# Antibody Fv mutants against a Seven-in-absentia TRAF-like domain protein

The target is a Seven-in-absentia protein TRAF-like domain-containing protein from Mesangiospermae.

Target sequence: MVFNCFGRQFCLHFEAFQLGMAPSYMAFLRFMGDDNEAKKFSYSLEVGGNGRKLIWQGIPRSIRDGHRKVRDSQDGAGLIIQRSLALYFSGGYRQELKLRVTGRILKEE

Starting Fv, numbered sequentially along each chain: VH: QITLKESGPTLVKPTQTLTLTCTVSGFSFSLLQVHWIRQPPGKALEWLGVIYLDDKKSYNAAFMSRLTITKDNSKNQVVLTMNNMDPVDTATYYCARARPGHQPAHYWGQGTLVTVSS VL: DIQMTQSPSSLSASVGDRVTITCKASQDVFYFLAWYQQKPGKAPKLLIYDASKRNTGVPDRFSGSGYGTDFTFTISSLQPEDIATYFCQQQVLTTSTFGQGTKLEIK

Structure prediction before any mutation:
Amino acid sequence: MVFNCFGRQFCLHFEAFQLGMAPSYMAFLRFMGDDNEAKKFSYSLEVGGNGRKLIWQGIPRSIRDGHRKVRDSQDGAGLIIQRSLALYFSGGYRQELKLRVTGRILKEE
Amino acid sequence: QITLKESGPTLVKPTQTLTLTCTVSGFSFSLLQVHWIRQPPGKALEWLGVIYLDDKKSYNAAFMSRLTITKDNSKNQVVLTMNNMDPVDTATYYCARARPGHQPAHYWGQGTLVTVSS
Amino acid sequence: DIQMTQSPSSLSASVGDRVTITCKASQDVFYFLAWYQQKPGKAPKLLIYDASKRNTGVPDRFSGSGYGTDFTFTISSLQPEDIATYFCQQQVLTTSTFGQGTKLEIK
């Protein structure tokens, strides 16, 4: 999903993967520009449901970033949610996961 | 790199309002997710609240009726305001900042002791 | 509100001993559990986050484990500089709670 903000383009990624023995999901924002430009922005992601929410904050990853740290145990790479937490937000026992991810992009001064 | 420093009064009378300022310096994410935590002398740490970069806030339910956290990005400052102070609120007050992500506080100020007495 | 209960409240051990501290949550905190070290007159220092991950620069004698409601913090070989109070903290959602602390003494 592509967003236009501050005259620039950002892409939201959502991926499923295994983190050790736990099925997990990752959401993160990529920026259509280089690393130096990406550092001028920050974003937050909010995931919620069942009257609860979790907030994650970080910087977008440049589209030109060649590192593949998404599946390494990385701090700040993106919002990682283990399946048990995703099910909790979905009402506890659904076969189909329903996550509402909302976000906000900010430009640093 | 990233440093935090609490400033404000060290003595407050009962019923008065406490205002503490946390000045954050460092790289471009100086105000990214700032927490306030306090510690009464000889007692446990007590989480007060957090302000996020986008001005969203979350407070400890026990304090939310008299607690406000605000920020001023132009001054790199986060402000704690606590109304109706009582002697039981005597504590060392810390501001602290998490690293990017959903992480516990990593960068801590030195703390400031606030005494509430007549 | 999620209550965090640490055991023991205080502990005395000899240099070289294996030290274990536990933390129990009143509700599921998944892996959102941290351990801090606090020396007298100083701010807390983050040692362990996400239940088991050592923070940058933390010696490998410090470790954590657990998931859900039951968590363990371990010092594999106690050193003199490890005299401190240790706290667990949950931050499962947008709020946080600390345990009451465990005072660790040598001797």

All structures and binding changes are computational predictions, and none is confirmed by measurement.

## Light CDR3, heavy CDR1 and the interface edges

The light V92S mutant is classified as affinity-enhancing by prediction. Valine only grazes target L54, whereas serine hydrogen-bonds to target R52, which also bonds to the light D28 backbone. A small polar group plausibly suits this arginine, although other contacts shift too, and light L93 leaves target K53 and F89. This mutant becomes the parent, the design on which further mutations are made.

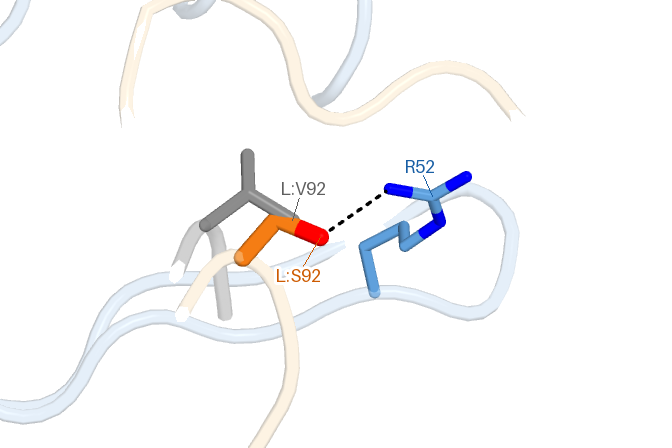
Light V92S beside target R52, with the old side chain in gray, the new one in orange and the target in blue. Each close-up shows one of several predicted models, with close polar atoms joined by dashes; the discussion ignores those that don't recur across predictions.

After heavy S28G and light Y49V, predicted affinity is about the same. Removing the two hydroxyls costs hydrogen bonds to target E108 and Q74, respectively, which suggests that neither bond contributes much. The parent is retained.

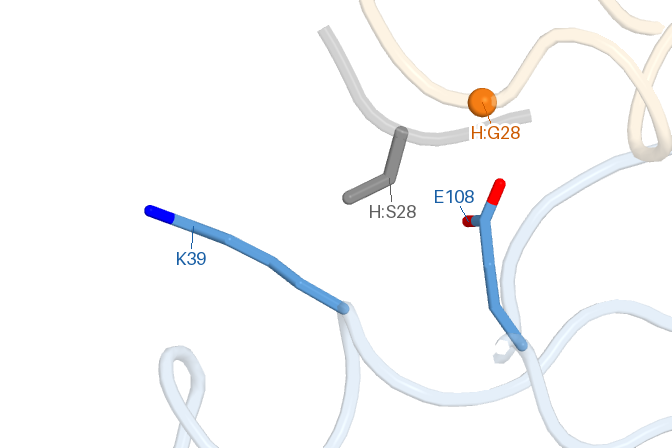
Heavy S28G with target K39 and E108.

For heavy F29V, heavy K56T and light T56A, binding is expected to fall. Valine at heavy 29 no longer reaches target K40, F41, S42, I59 and E108, where the phenyl ring lies in the parent. The heavy K56 salt bridge to target E46 and the light T56 hydrogen bonds to target Q74 also disappear. This mutant does not separate these costs, and it is set aside.

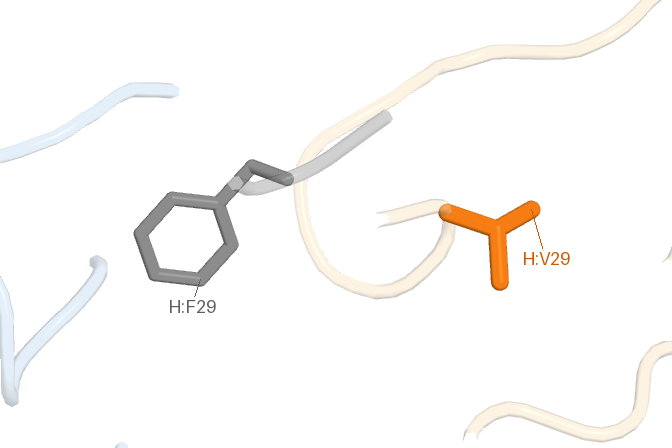
Heavy F29V, with the old binder superimposed on the new pose.

Heavy F29H and light F93 are not yet paired with any other change in the next mutant: heavy F29H with light L93F is expected to raise affinity. Histidine keeps a ring against target I59 and E108 while adding hydrogen bonds to the backbone of target K39 and F41. At light 93, leucine rests only on target R52, but phenylalanine also reaches target K53, L85, Y88 and F89. Better coverage of this largely hydrophobic helical patch is a likely benefit, though either mutation could be responsible. Both are carried forward.

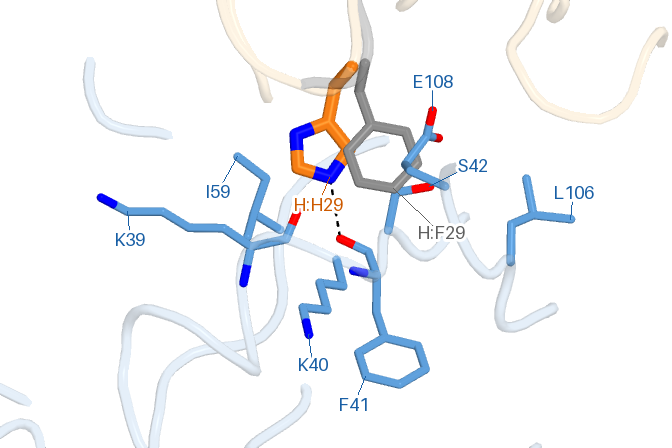
Heavy F29H among target K39, F41, S42, I59 and E108.

Light S92F, when placed in the parent, shifts predicted binding unfavorably. In this parent the serine no longer bonds to target R52 and merely brushes target L54, while phenylalanine lies against target L85. That seemingly suitable hydrophobic contact does not explain the loss. Serine stays.

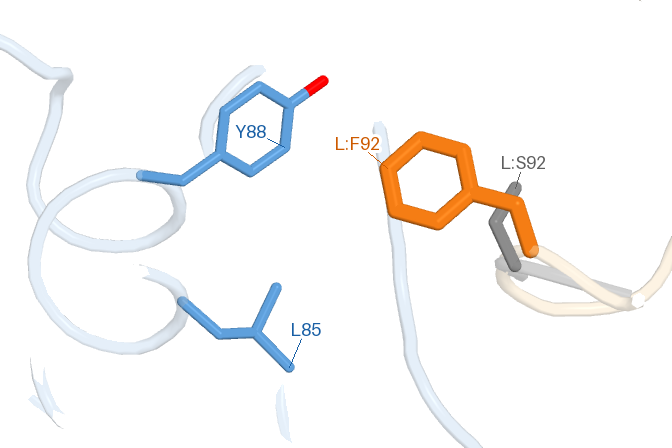
Light S92F with target L85 and Y88.

## Heavy CDR3, heavy CDR2 and light CDR3

For heavy P100W, heavy A105P and light Y49F, the predicted outcome is a gain of affinity. Proline at heavy 100 only skims the target, whereas the broad indole settles against target S42, Q57, G58 and I59. Heavy Q33 gains a hydrogen bond to target Q57 as heavy L53 and D54 lose theirs, and heavy H29 loses its bond to target F41. Heavy 105 has no stable contact before or after, and light F49 still lies against target Q74 without the tyrosine's hydrogen bond. The contacts point to tryptophan, but its effect is not isolated. All three mutations enter the parent.

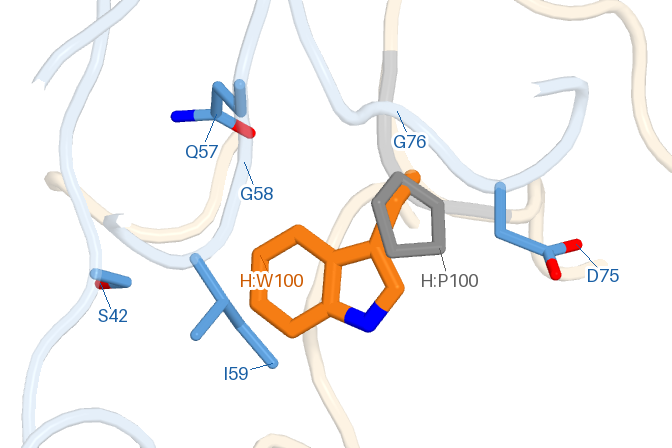
Heavy P100W with target S42, Q57, G58 and I59.

The mutant combining heavy G101N and light T94Q is predicted to be strongly affinity-reducing. Heavy G101 pairs backbone to backbone with target Q57. Asparagine still bonds to that backbone but places a side chain against target W56 and Q57, while heavy Y52 leaves target I55 and heavy W100 leaves target S42. This suggests crowding where the backbones meet. Glutamine at light 94 may also contribute, as it exchanges packing on target I55 for a bond to the target K53 backbone. Neither mutation is kept.

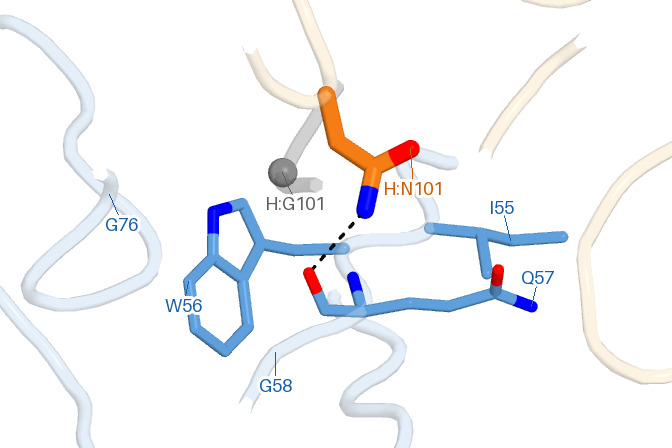
Heavy G101N beside target I55, W56 and Q57.

After heavy K56E, heavy W100P and light T94D, computed affinity is lower. Glutamate at heavy 56 finds a salt bridge with target K53 but brings a like charge close to target E46, the lysine's partner. Proline gives up the indole's packing, and aspartate at light 94 keeps target K53 but loses target I55. Charge repulsion and reduced nonpolar contact are both plausible causes. The parent is unchanged.

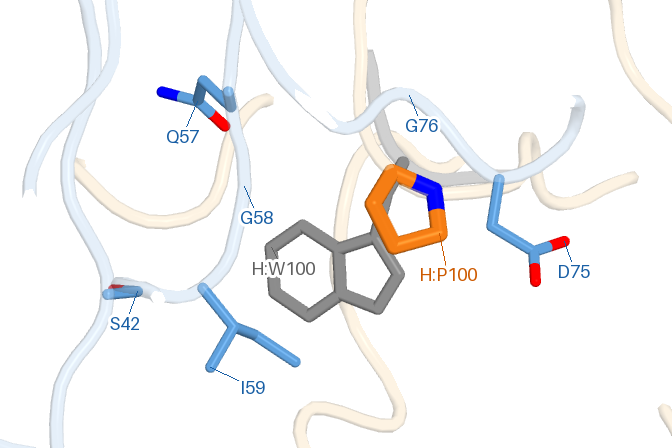
Heavy W100P with target S42, Q57, G58 and I59.

For light S92F, now made in the parent carrying heavy W100, binding is expected to hold. Phenylalanine replaces a glancing contact with target L54 by packing against target L85 and Y88. Hydrogen bonds from light Q27 to target R52 and from light Y31 to the target I80 backbone are lost, perhaps offsetting this. The ring helps in neither parent, and serine remains.

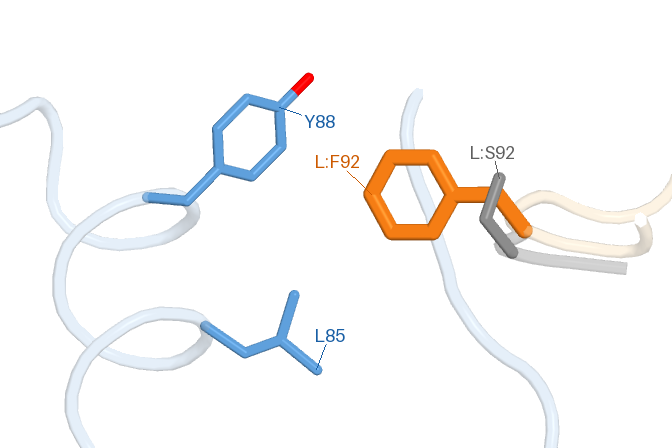
Light S92F near target L85 and Y88.

Heavy K56T alone is expected to leave affinity essentially intact. Threonine loses the salt bridge to target E46 and only grazes target I55, while heavy D54 gains a salt bridge to target R104 and heavy L53 meets target L106. The lysine's bridge thus appears dispensable. By inference, the earlier loss with heavy F29V and light T56A owes more to those mutations, although that parent differs. The mutation is not adopted.

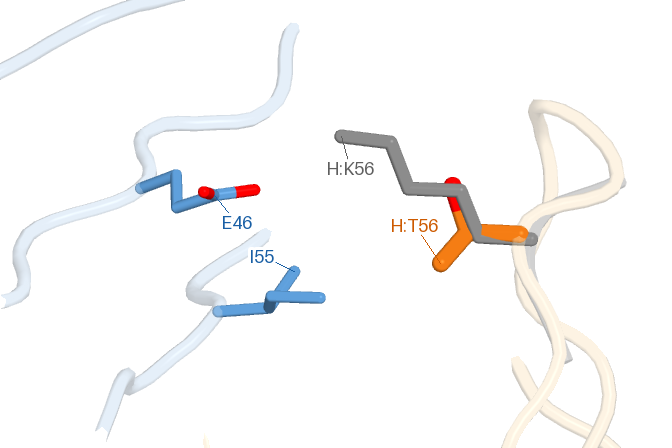
Heavy K56T with target E46 and I55.

## Loops facing the target's strand and helix

Heavy L32F, heavy H102I and light F49M together shift modelled binding unfavorably. Heavy H102 both rests on target L54 and hydrogen-bonds to the target I55 backbone; isoleucine, with no polar side-chain atom, contacts target W56 instead. Methionine at light 49 loses target Q74, while heavy 32 meets target Q57 as either residue. The histidine's dual role may matter, but it is not tested alone. The parent stands.

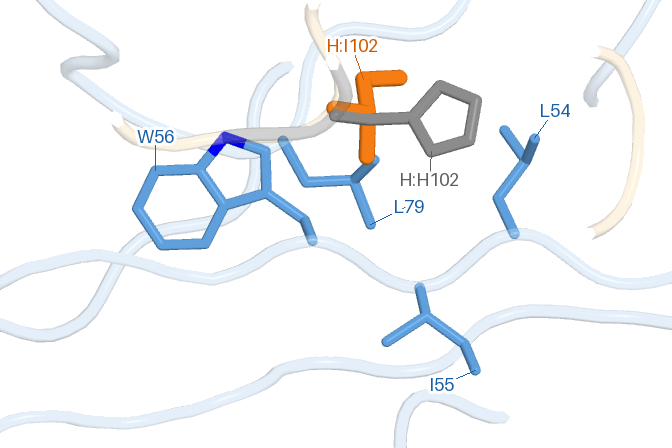
Heavy H102I among target L54, I55, W56 and L79.

For light F30M, F32D and T94W, the predicted outcome is a large loss of affinity. The two parental phenylalanines cover target L54, L85 and Y88. Methionine moves to target Q82, and aspartate, a poor match for leucines, makes no lasting contact. Tryptophan adds a backbone bond with target K53 but loses target I55. Uncovering the hydrophobic patch is a likely cause, and the mutant is discarded.

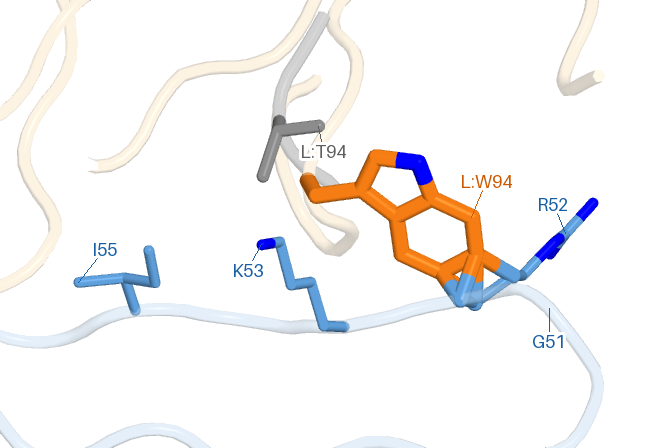
Light T94W with target G51, R52, K53 and I55.

The mutant with heavy G101H and light F93W is computed to be strongly affinity-reducing. Histidine lies against target I55, W56 and Q57 and bonds to the target I55 backbone, but the glycine's backbone pairing is gone. As with asparagine, heavy Y52 and W100 lose target I55 and S42, respectively. Tryptophan at light 93 keeps most of the phenylalanine's contacts but loses target Y88, so the larger ring adds no coverage. Neither mutation is carried forward.

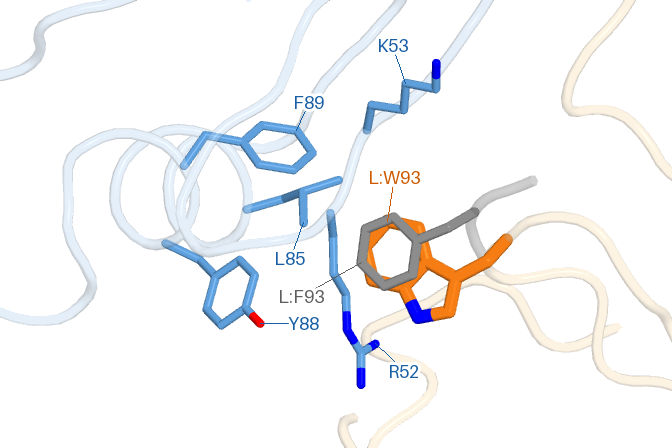
Light F93W among target R52, K53, L85, Y88 and F89.

After heavy W100P and light F93L, both returns to starting residues, predicted affinity is lower. Proline again only skims the surface around target Q57, and leucine keeps target R52 but not K53, Y88 or F89. Hydrogen bonds regained by heavy H29 and L53 apparently do not compensate. This supports the two aromatic residues as a pair, and the parent keeps both.

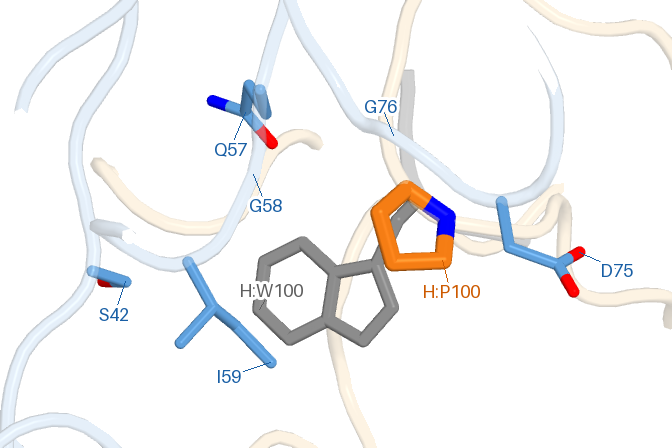
Heavy W100P near target S42, Q57, G58, I59, D75 and G76.

For heavy G101S, light F30Y and light F93E, binding is expected to fall sharply. Even serine at heavy 101 presses on target W56 and Q57, and despite its bonds to the target backbone, the same heavy Y52 and W100 contacts vanish. Glutamate at light 93 forms a salt bridge with target R52 but abandons target K53, Y88 and F89. Tyrosine at light 30 preserves the ring's packing and adds a bond to target R52. The new polar contacts seem a poor exchange for the lost packing, and the parent is retained.

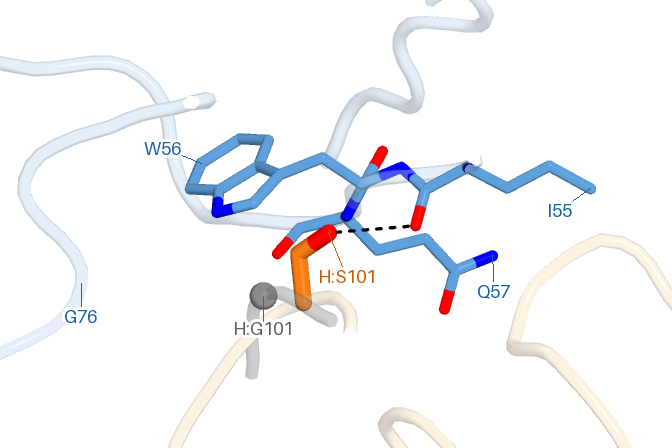
Heavy G101S beside target I55, W56, Q57 and G76.

## Light CDR2

Light R54H is expected to leave affinity about where it is. Arginine scarcely reaches target Q74, whereas histidine hydrogen-bonds to it through its own backbone. This fits the idea that a single bond to this target loop counts for little. The mutation is not adopted.

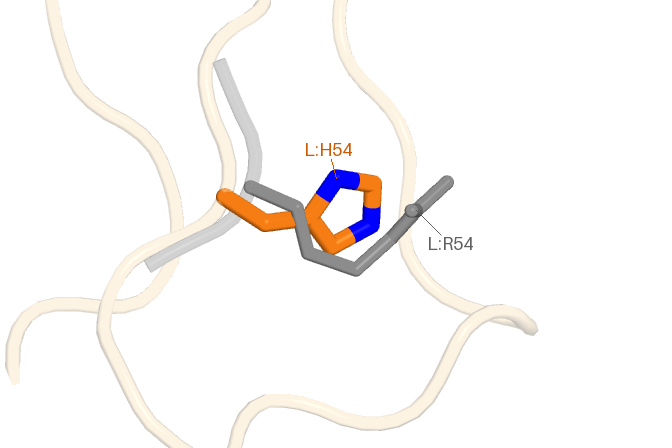
Close-up of light R54H.

## The whole interface

The best design carries heavy F29H, P100W and A105P with light Y49F, V92S and L93F. It is predicted to bind far better than the starting Fv, and its interface is modelled with moderate confidence.

Final Fv: VH: QITLKESGPTLVKPTQTLTLTCTVSGFSHSLLQVHWIRQPPGKALEWLGVIYLDDKKSYNAAFMSRLTITKDNSKNQVVLTMNNMDPVDTATYYCARARWGHQPPHYWGQGTLVTVSS VL: DIQMTQSPSSLSASVGDRVTITCKASQDVFYFLAWYQQKPGKAPKLLIFDASKRNTGVPDRFSGSGYGTDFTFTISSLQPEDIATYFCQQQSFTTSTFGQGTKLEIK

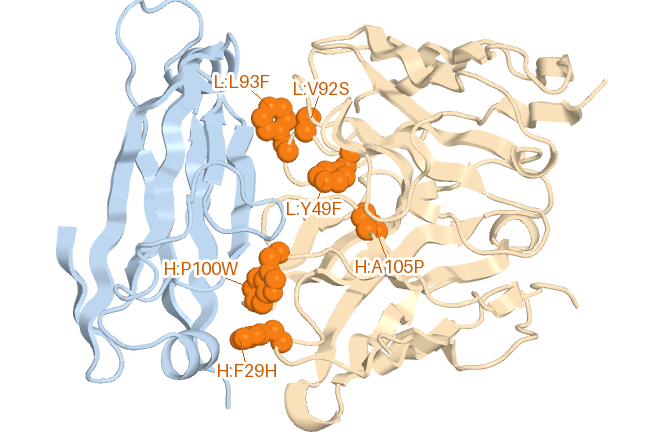
The final complex, with the target in pale blue, the binder in pale orange and side chains that differ from the start as orange spheres.

The predictions favor aromatic coverage of two target surfaces. Light F30, F32 and F93 cover the hydrophobic patch of target L54, L85, Y88 and F89. Heavy W100 lies across target S42 and Q57 to I59, with another ring at heavy 29 against target E108. Along the target strand from K53 to Q57, the favored design keeps glycine at heavy 101 for backbone pairing, histidine at heavy 102 for packing and hydrogen bonding, and heavy Y52 and light T94 against target I55. Small, polar serine is preferred to valine at light 92, where phenylalanine brings no gain. Apart from light 92, these preferences are inferred from contacts and combined mutations.

The predictions argue against adding a side chain at heavy 101, since every mutant that does so fares far worse, although each has other changes. They also disfavor mutants that shrink the rings at heavy 29 and 100, put acids at light 32 or 93, or replace light T94. The salt bridge to target E46 and individual hydrogen bonds to target Q74 and E108 appear negotiable, so the priority is to preserve aromatic packing and the close backbone fit at target Q57.